Student: The target is an ABC transporter related protein from Frankiaceae: MTHGANPRAGEVRLVGLTHHLPGAPGAALVGVDLSVAAGQSLALVGPVGAGKTTVLRLVAGLETPTDGHALVDGVDVAGLSVARRPVAAVFGRYGLFPFLDVAANVAFGLRGGAPELRGRAPATPAGQAGTSRRVREALELVRMGDYARRRPPQLSAAHQQRVAIARALVRRPKVLVLDEPLGTLDDEGLRVRLAEDLRVLHRQVGVTLLYATRSAGEASAVADRVAVLAEGRLVLEARPADDAVARSDGAEDHTDAVSTGDALLTEDDGTDAGAPAA

The starting minibinder is: MSLRAYRATLRELRIFRRALRAYEASVSGNGSEASPNLRIKDEKSYRILKKTARAYLKEFLEKLRKSLR

A model of the two together, with the target as the first chain:
Amino acid sequence: MTHGANPRAGEVRLVGLTHHLPGAPGAALVGVDLSVAAGQSLALVGPVGAGKTTVLRLVAGLETPTDGHALVDGVDVAGLSVARRPVAAVFGRYGLFPFLDVAANVAFGLRGGAPELRGRAPATPAGQAGTSRRVREALELVRMGDYARRRPPQLSAAHQQRVAIARALVRRPKVLVLDEPLGTLDDEGLRVRLAEDLRVLHRQVGVTLLYATRSAGEASAVADRVAVLAEGRLVLEARPADDAVARSDGAEDHTDAVSTGDALLTEDDGTDAGAPAA
Amino acid sequence: MSLRAYRATLRELRIFRRALRAYEASVSGNGSEASPNLRIKDEKSYRILKKTARAYLKEFLEKLRKSLR
């Protein structure tokens, strides 16, 4: 079930999305079609060079596609001014400023808005009150309201992630896109745990989420739906019913890592017991 | 590799396997229809997904092997 009552969430639709990068020998994206319902999460998984970042940049309205459309609530994002873009995007790791407290880190997200607002301190008491309310609201969305005066070194990795998400949400976007946000962490267990924590947080916040990663484990952990992008093409999409079936079938599947590997390499049907999902 | 990472990765690889097998059954002429829940659009997507899944599996097994040392 989607978060149908979340007024900030927007549907994302990619329609024949095709893009050529200048100087590249071939298309970066080849006719990508994808729908993400308002409030839903989707992980876009694929190897380096698959086109994941290009998809997210096009959804964010940072580039104009060669052909096709990226739509948020039916509105083509390429036609919107910077101030009207409904997408907050994080490319690369979260990165909180350790010398700023939580509230100041979140407020910094307002500096990443329209160019006219970037670097501008509120000049009036009304502007300061508006900024403070936005920061408080964003922190409440991620359940970090009591931590406003803490600084990042005082926070767990999970709390730092929540603050980074609040910073991205402070401008009230309809869609949040995260491009390899955990890619610089070398501890796979921590990456999957943070992806699981983000999944829980997303259910609380209800914003539409697109999460790009090359890690299959991260993808499985973070989102309700997974799509595979490779060579600029969407080569696998699990529909919502597919996600439900995939999430529920682990108890009966006795395939372990060796049996799964034999099936993928030899195309056996995998007869050994595996580790079922809970 | 942590147990958490192991389980999450294996779950996803199993989904890839199921999708590939459903496609293979659909094109073999056995009367089976492609799974409506795990869609591979065409033969090109199938070949690309198969190559991609094998690469992910190779990476997973190497990480698992290193964890056992």

Tutor: All structures and binding outcomes here come from computation, not measurement.

Student: What does the binder mutation Y6H do? Y6, in helix 1, rests against the target's A257.

Tutor: Predicted binding is essentially unchanged, so the starting design remains the parent. The smaller histidine has no lasting target contact, which suggests that the tyrosine's contact contributes little.

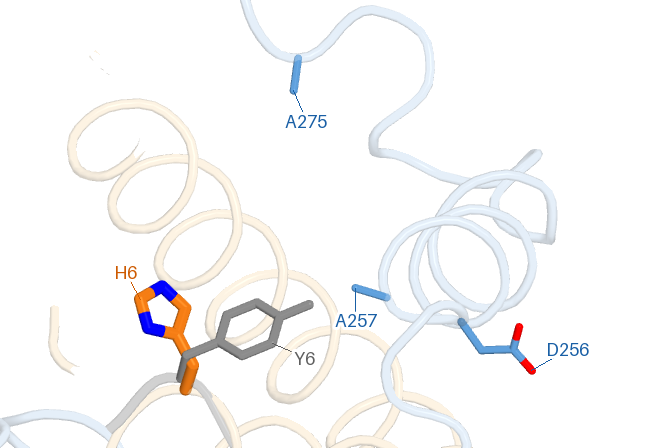
Y6H is shown near target D256, A257 and A275, with the old side chain gray, the new one orange and target residues blue. Each close-up shows one of several predicted models, with close polar atoms joined by dashes; a bond that most other predictions lack is treated as absent in the text.

Student: What about Y6R, R11Y, E12D and A53L together? In helix 1, Y6 touches target A257, R11 lies against the similarly charged target R247, and E12 meets target A216, S220 and V226. A53, in helix 2, grazes target L264.

Tutor: This variant ranks far lower and is dropped. It cannot be placed reliably on the target, so its contacts are unknown. Aspartate may fit poorly at position 12, or leucine may crowd position 53, but no single mutation can be blamed.

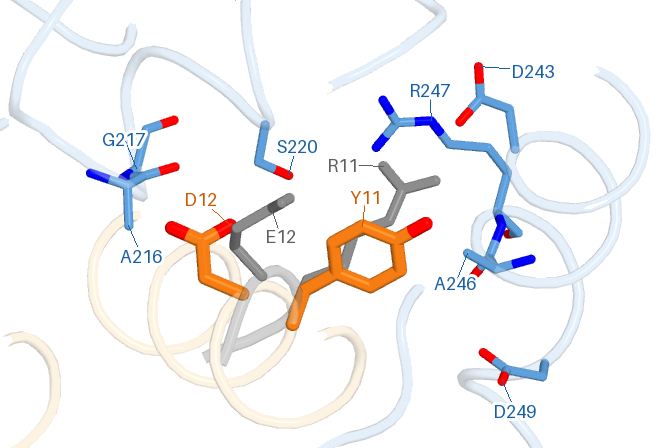
E12D and R11Y are overlaid on the parent's pose near target A216, S220 and R247.

Student: And R14Y, K50P, R54Y and K63R? R14, in helix 1, forms a salt bridge with target D253 and a hydrogen bond to the backbone of target T255. In helix 2, K50 has no steady partner, R54 pairs with target E267 and bonds to target L264's backbone, and K63 pairs with target E188.

Tutor: Predicted binding is much weaker, and the parent stays. No dependable bound arrangement emerges. Tyrosine cannot form the arginines' salt bridges, and proline tends to break helices, so either effect could contribute.

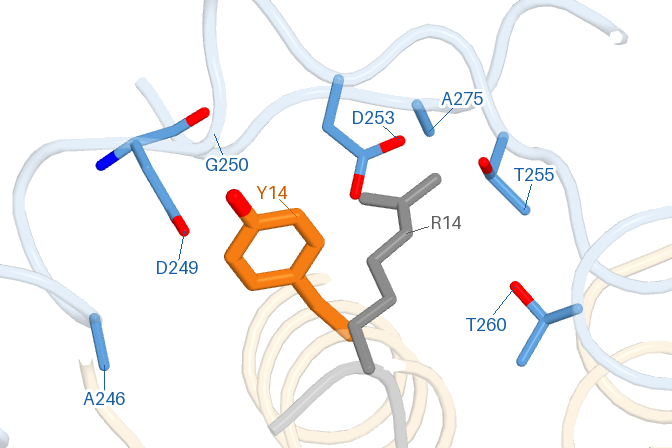
R14Y is overlaid on the parent's pose near target D253 and T255.

Student: R17E reverses a charge in helix 1, where the arginine touches target A263. How does it fare?

Tutor: It is expected to be a stronger binder and becomes the parent. E17 still touches target A263, while binder K58 gains contact with target L265. Glutamate has no salt bridge to the target, so the contacts offer little explanation. It might ease repulsion within this arginine-rich helix.

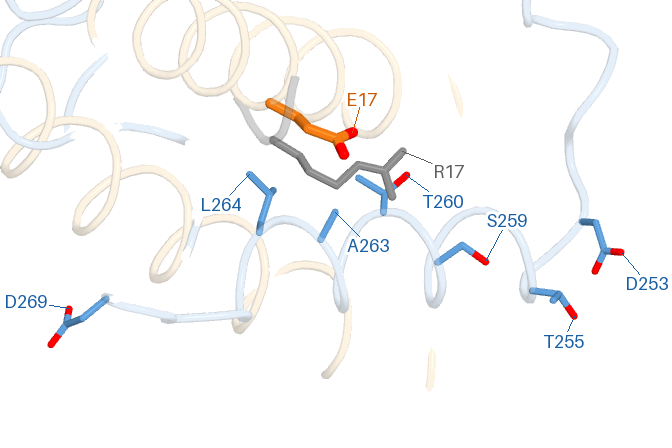
R17E is shown with target T260, A263 and L264.

Student: What happens with L49F? That helix 2 leucine sits against target V228, V235 and L236.

Tutor: The variant ranks higher, and L49F is carried forward. Phenylalanine meets the same residues, although binder K58 loses its contact with target L265. The larger ring probably covers this hydrophobic patch on the target's strands more fully.

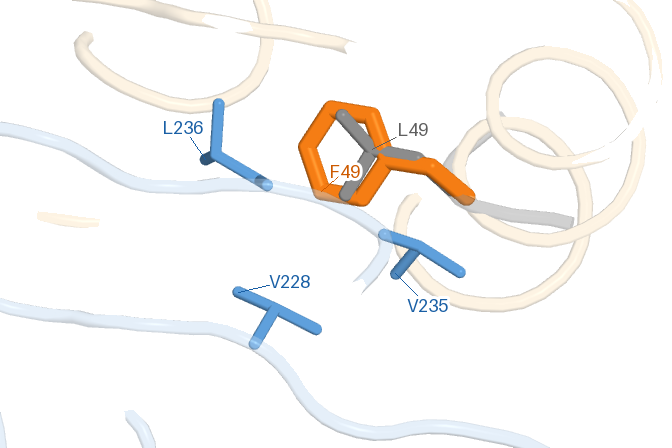
L49F is shown with target V228, V235 and L236.

Student: How about K44R? K44, in helix 2, lies against target R233, another positive residue.

Tutor: The two designs are about level by the score, so lysine stays. Arginine also lies against target R233, presumably leaving any repulsion in place. A salt bridge appears between binder R14 and target D253 without evident benefit.

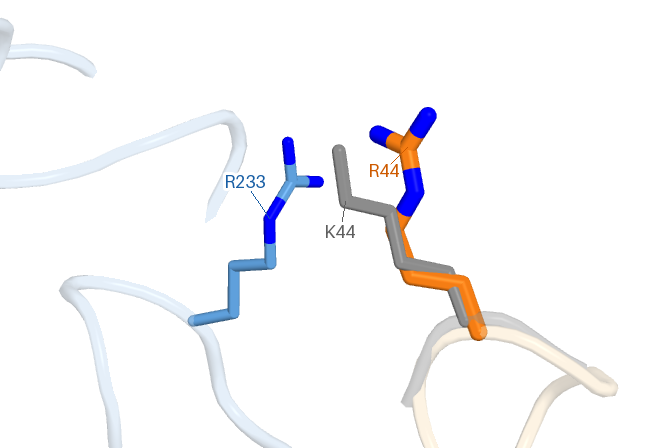
K44R is shown beside target R233.

Student: Consider E12M, R14K, R39I and K58R. In this parent, E12 touches target A216 and V226, and R14 touches target T255. R39, in the loop, shares a backbone hydrogen bond with target E237. K58, in helix 2, has no stable contact.

Tutor: Predicted binding is stronger, and all four mutations enter the parent. M12 reaches target A216, A219, S220 and V226, while K14 forms a salt bridge with target D256. I39 keeps the backbone bond, which needs no particular side chain, and R58 only brushes target L265. Elsewhere, binder K41 pairs with target D33, and binder T52 meets target A230. Methionine plausibly suits its largely nonpolar site better than a charged glutamate, but its contribution is not isolated.

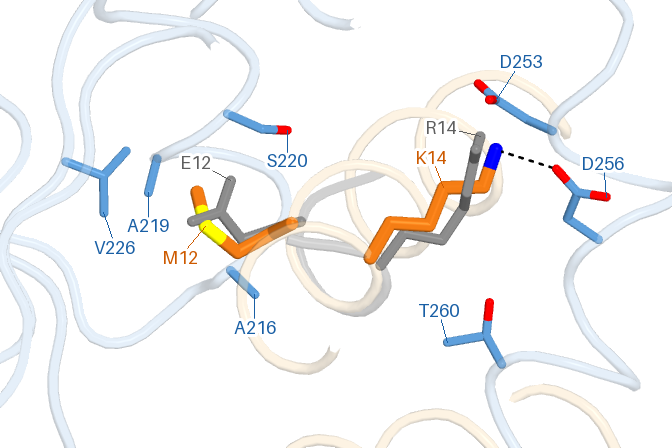
R14K and E12M are shown with target A216, A219, S220, V226 and D256.

Student: What does L61E do? L61, in helix 2, contacts target L265.

Tutor: It ranks about the same and is not kept. Glutamate makes no steady contact, binder K14 loses target D256, and binder L57 loses target G261. Those interactions seem dispensable here.

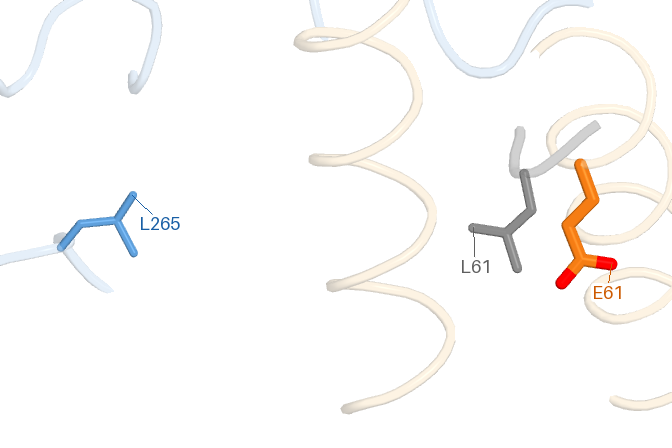
L61E is shown beside target L265.

Student: And R11K? That helix 1 arginine now rests on target S220.

Tutor: Predicted binding hardly moves, so R11 stays. Lysine touches target D249 instead, while binder K14 and E17 stop packing against target D256 and A263, respectively. Position 11 apparently accepts either long, positive side chain.

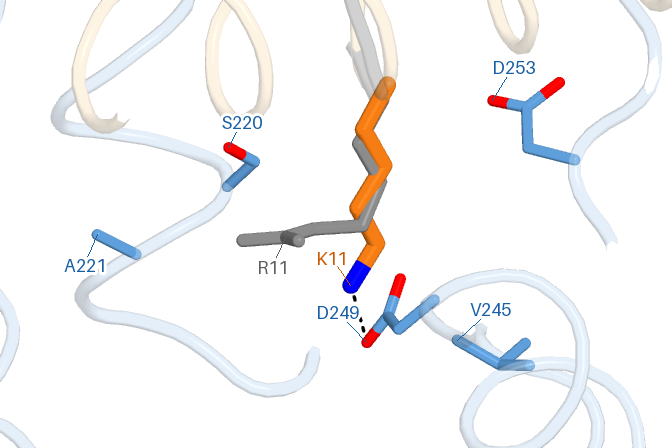
R11K is shown with target S220 and D249.

Student: What about K14R, E17R, N37R and L38E? K14 pairs with target D256, and E17 touches target A263. In the loop, N37 lies against target R239, their backbones hydrogen bonded, and L38 contacts target A238.

Tutor: This variant is far inferior by the score and is set aside. Its placement is too uncertain to read contacts from. E17R undoes an earlier gain, N37R could bring positive charge beside target R239, and L38E puts a charge at a nonpolar contact. Any of these might contribute.

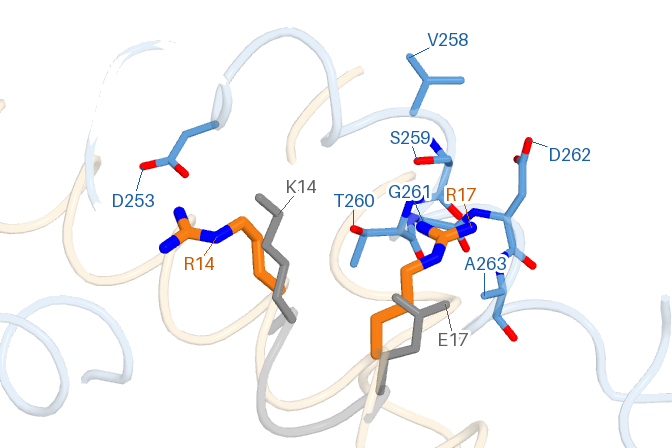
K14R and E17R are overlaid on the parent's pose near target D253, T260 and A263.

Student: How do R7I, L10Y, A19V and K50M fare? In helix 1, R7 grazes target G250, L10 touches target A257, and A19 touches target L236. K50 still has no regular partner.

Tutor: The variant is expected to be a much weaker binder, so the parent stands. I7 meets target H254, Y10 meets target D256 and A257, V19 keeps target L236, and M50 remains unengaged. Binder Y56 gains target V45, but binder K14 and T52 lose target D256 and A230, respectively. The contacts do not explain so large a drop, since L61E loses the same salt bridge harmlessly. Extra bulk at position 10 or 19 is one possibility.

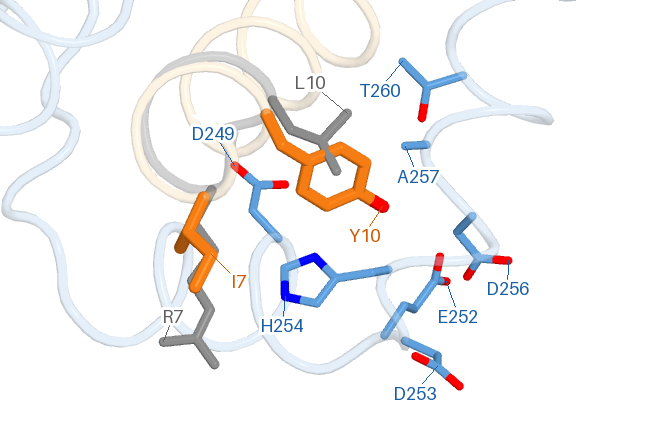
L10Y and R7I are shown with target H254, D256 and A257.

Student: What does K44R do in the current parent, where K44 still lies against target R233?

Tutor: Again it ranks about level and is not adopted. The like charges remain neighbors. Binder K14 trades target D256 for target T255 and the backbone of target E252, and binder K41 loses its salt bridge to target D33. These surface pairings appear replaceable.

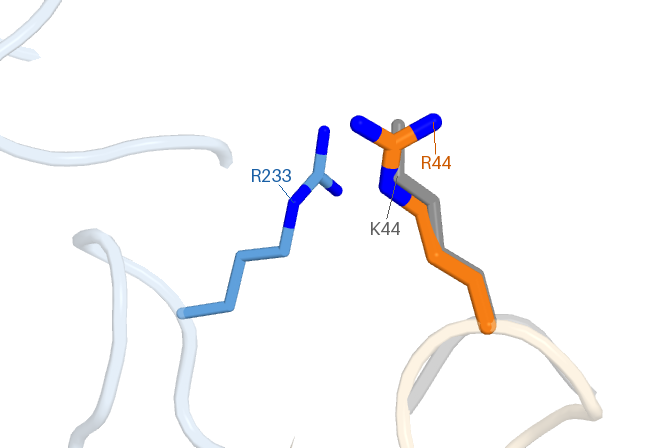
K44R is drawn next to target R233.

Student: And A55G? This helix 2 alanine has no persistent target contact.

Tutor: Predicted binding is similar, and alanine stays. Glycine makes no steady contact either. Binder T52 gains target P47, while binder L10 loses target A257. Glycine usually destabilizes helices, but it seems tolerated here.

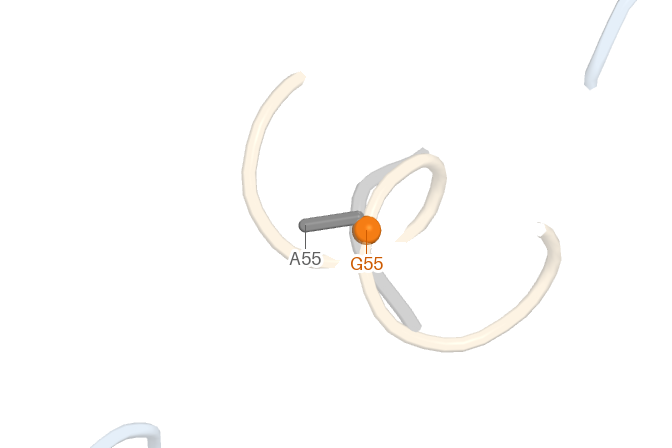
A55G is shown with no target residue near enough to draw.

Student: What about E24G, S45I, F49Y and R54K? E24, in helix 1, has no steady contact. In helix 2, S45 touches target V235, F49 covers target V228, V235 and L236, and R54 pairs with target E267.

Tutor: This variant ranks far lower and is discarded. The prediction gives it no trustworthy position on the target. Tyrosine may bury a hydroxyl in the hydrophobic patch, and isoleucine may crowd target V235, but the mutations' effects cannot be separated.

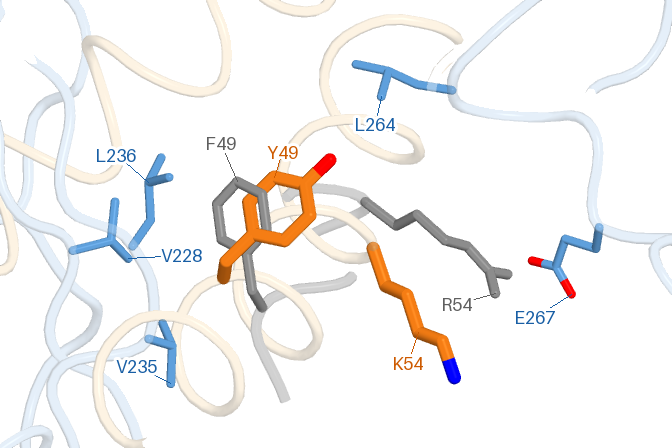
R54K and F49Y are overlaid on the parent's pose near target V228, V235, L236, L264 and E267.

Student: Which design is best overall?

Tutor: The one carrying E12M, R14K, R17E, R39I, L49F and K58R. Its predicted binding is far stronger than the starting design's, and its interface is modelled with confidence.

Its sequence is: MSLRAYRATLRMLKIFERALRAYEASVSGNGSEASPNLIIKDEKSYRIFKKTARAYLREFLEKLRKSLR

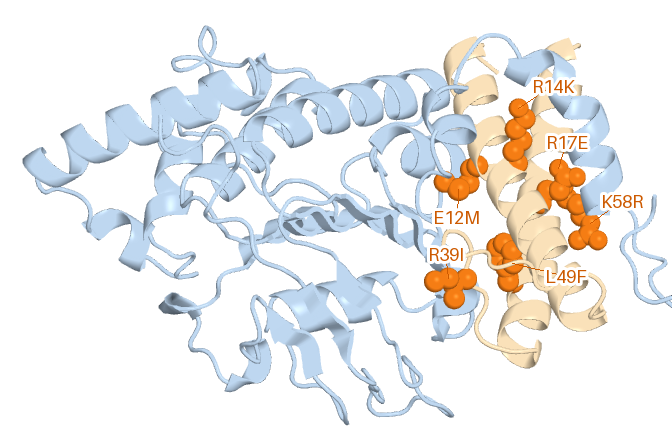
The final complex is shown with the target pale blue, the binder pale orange and side chains that differ from the start as orange spheres.

Student: So what does this target want from a binder?

Tutor: The predictions favor a hydrophobic center. Binder F16, A19, I48 and F49 cover the target's strands around V228, A230, V235 and L236, with phenylalanine preferred over leucine at 49. Binder M12 suits the site by target A216 and V226, though its support comes from a combined variant. Binder Y56 hydrogen bonds to the backbones of target G46 and R214, binder L57 meets target L264 and L265, and loop positions 37 and 39 pair backbones with target R239 and E237.

Around that center, binder R4, K51, R54 and K63 offer positive charges to target E196, E231, E267 and E188, respectively, although none is tested alone. More positive charge is not always favored, since glutamate outranks arginine at 17. Binder positions 6, 11, 44, 55 and 61 tolerate the single mutations tried, without gain.

The combined variants suggest, less certainly, avoiding proline within a helix, polar groups at hydrophobic contacts, extra bulk where small residues already touch the target, and the removal of several salt bridges at once.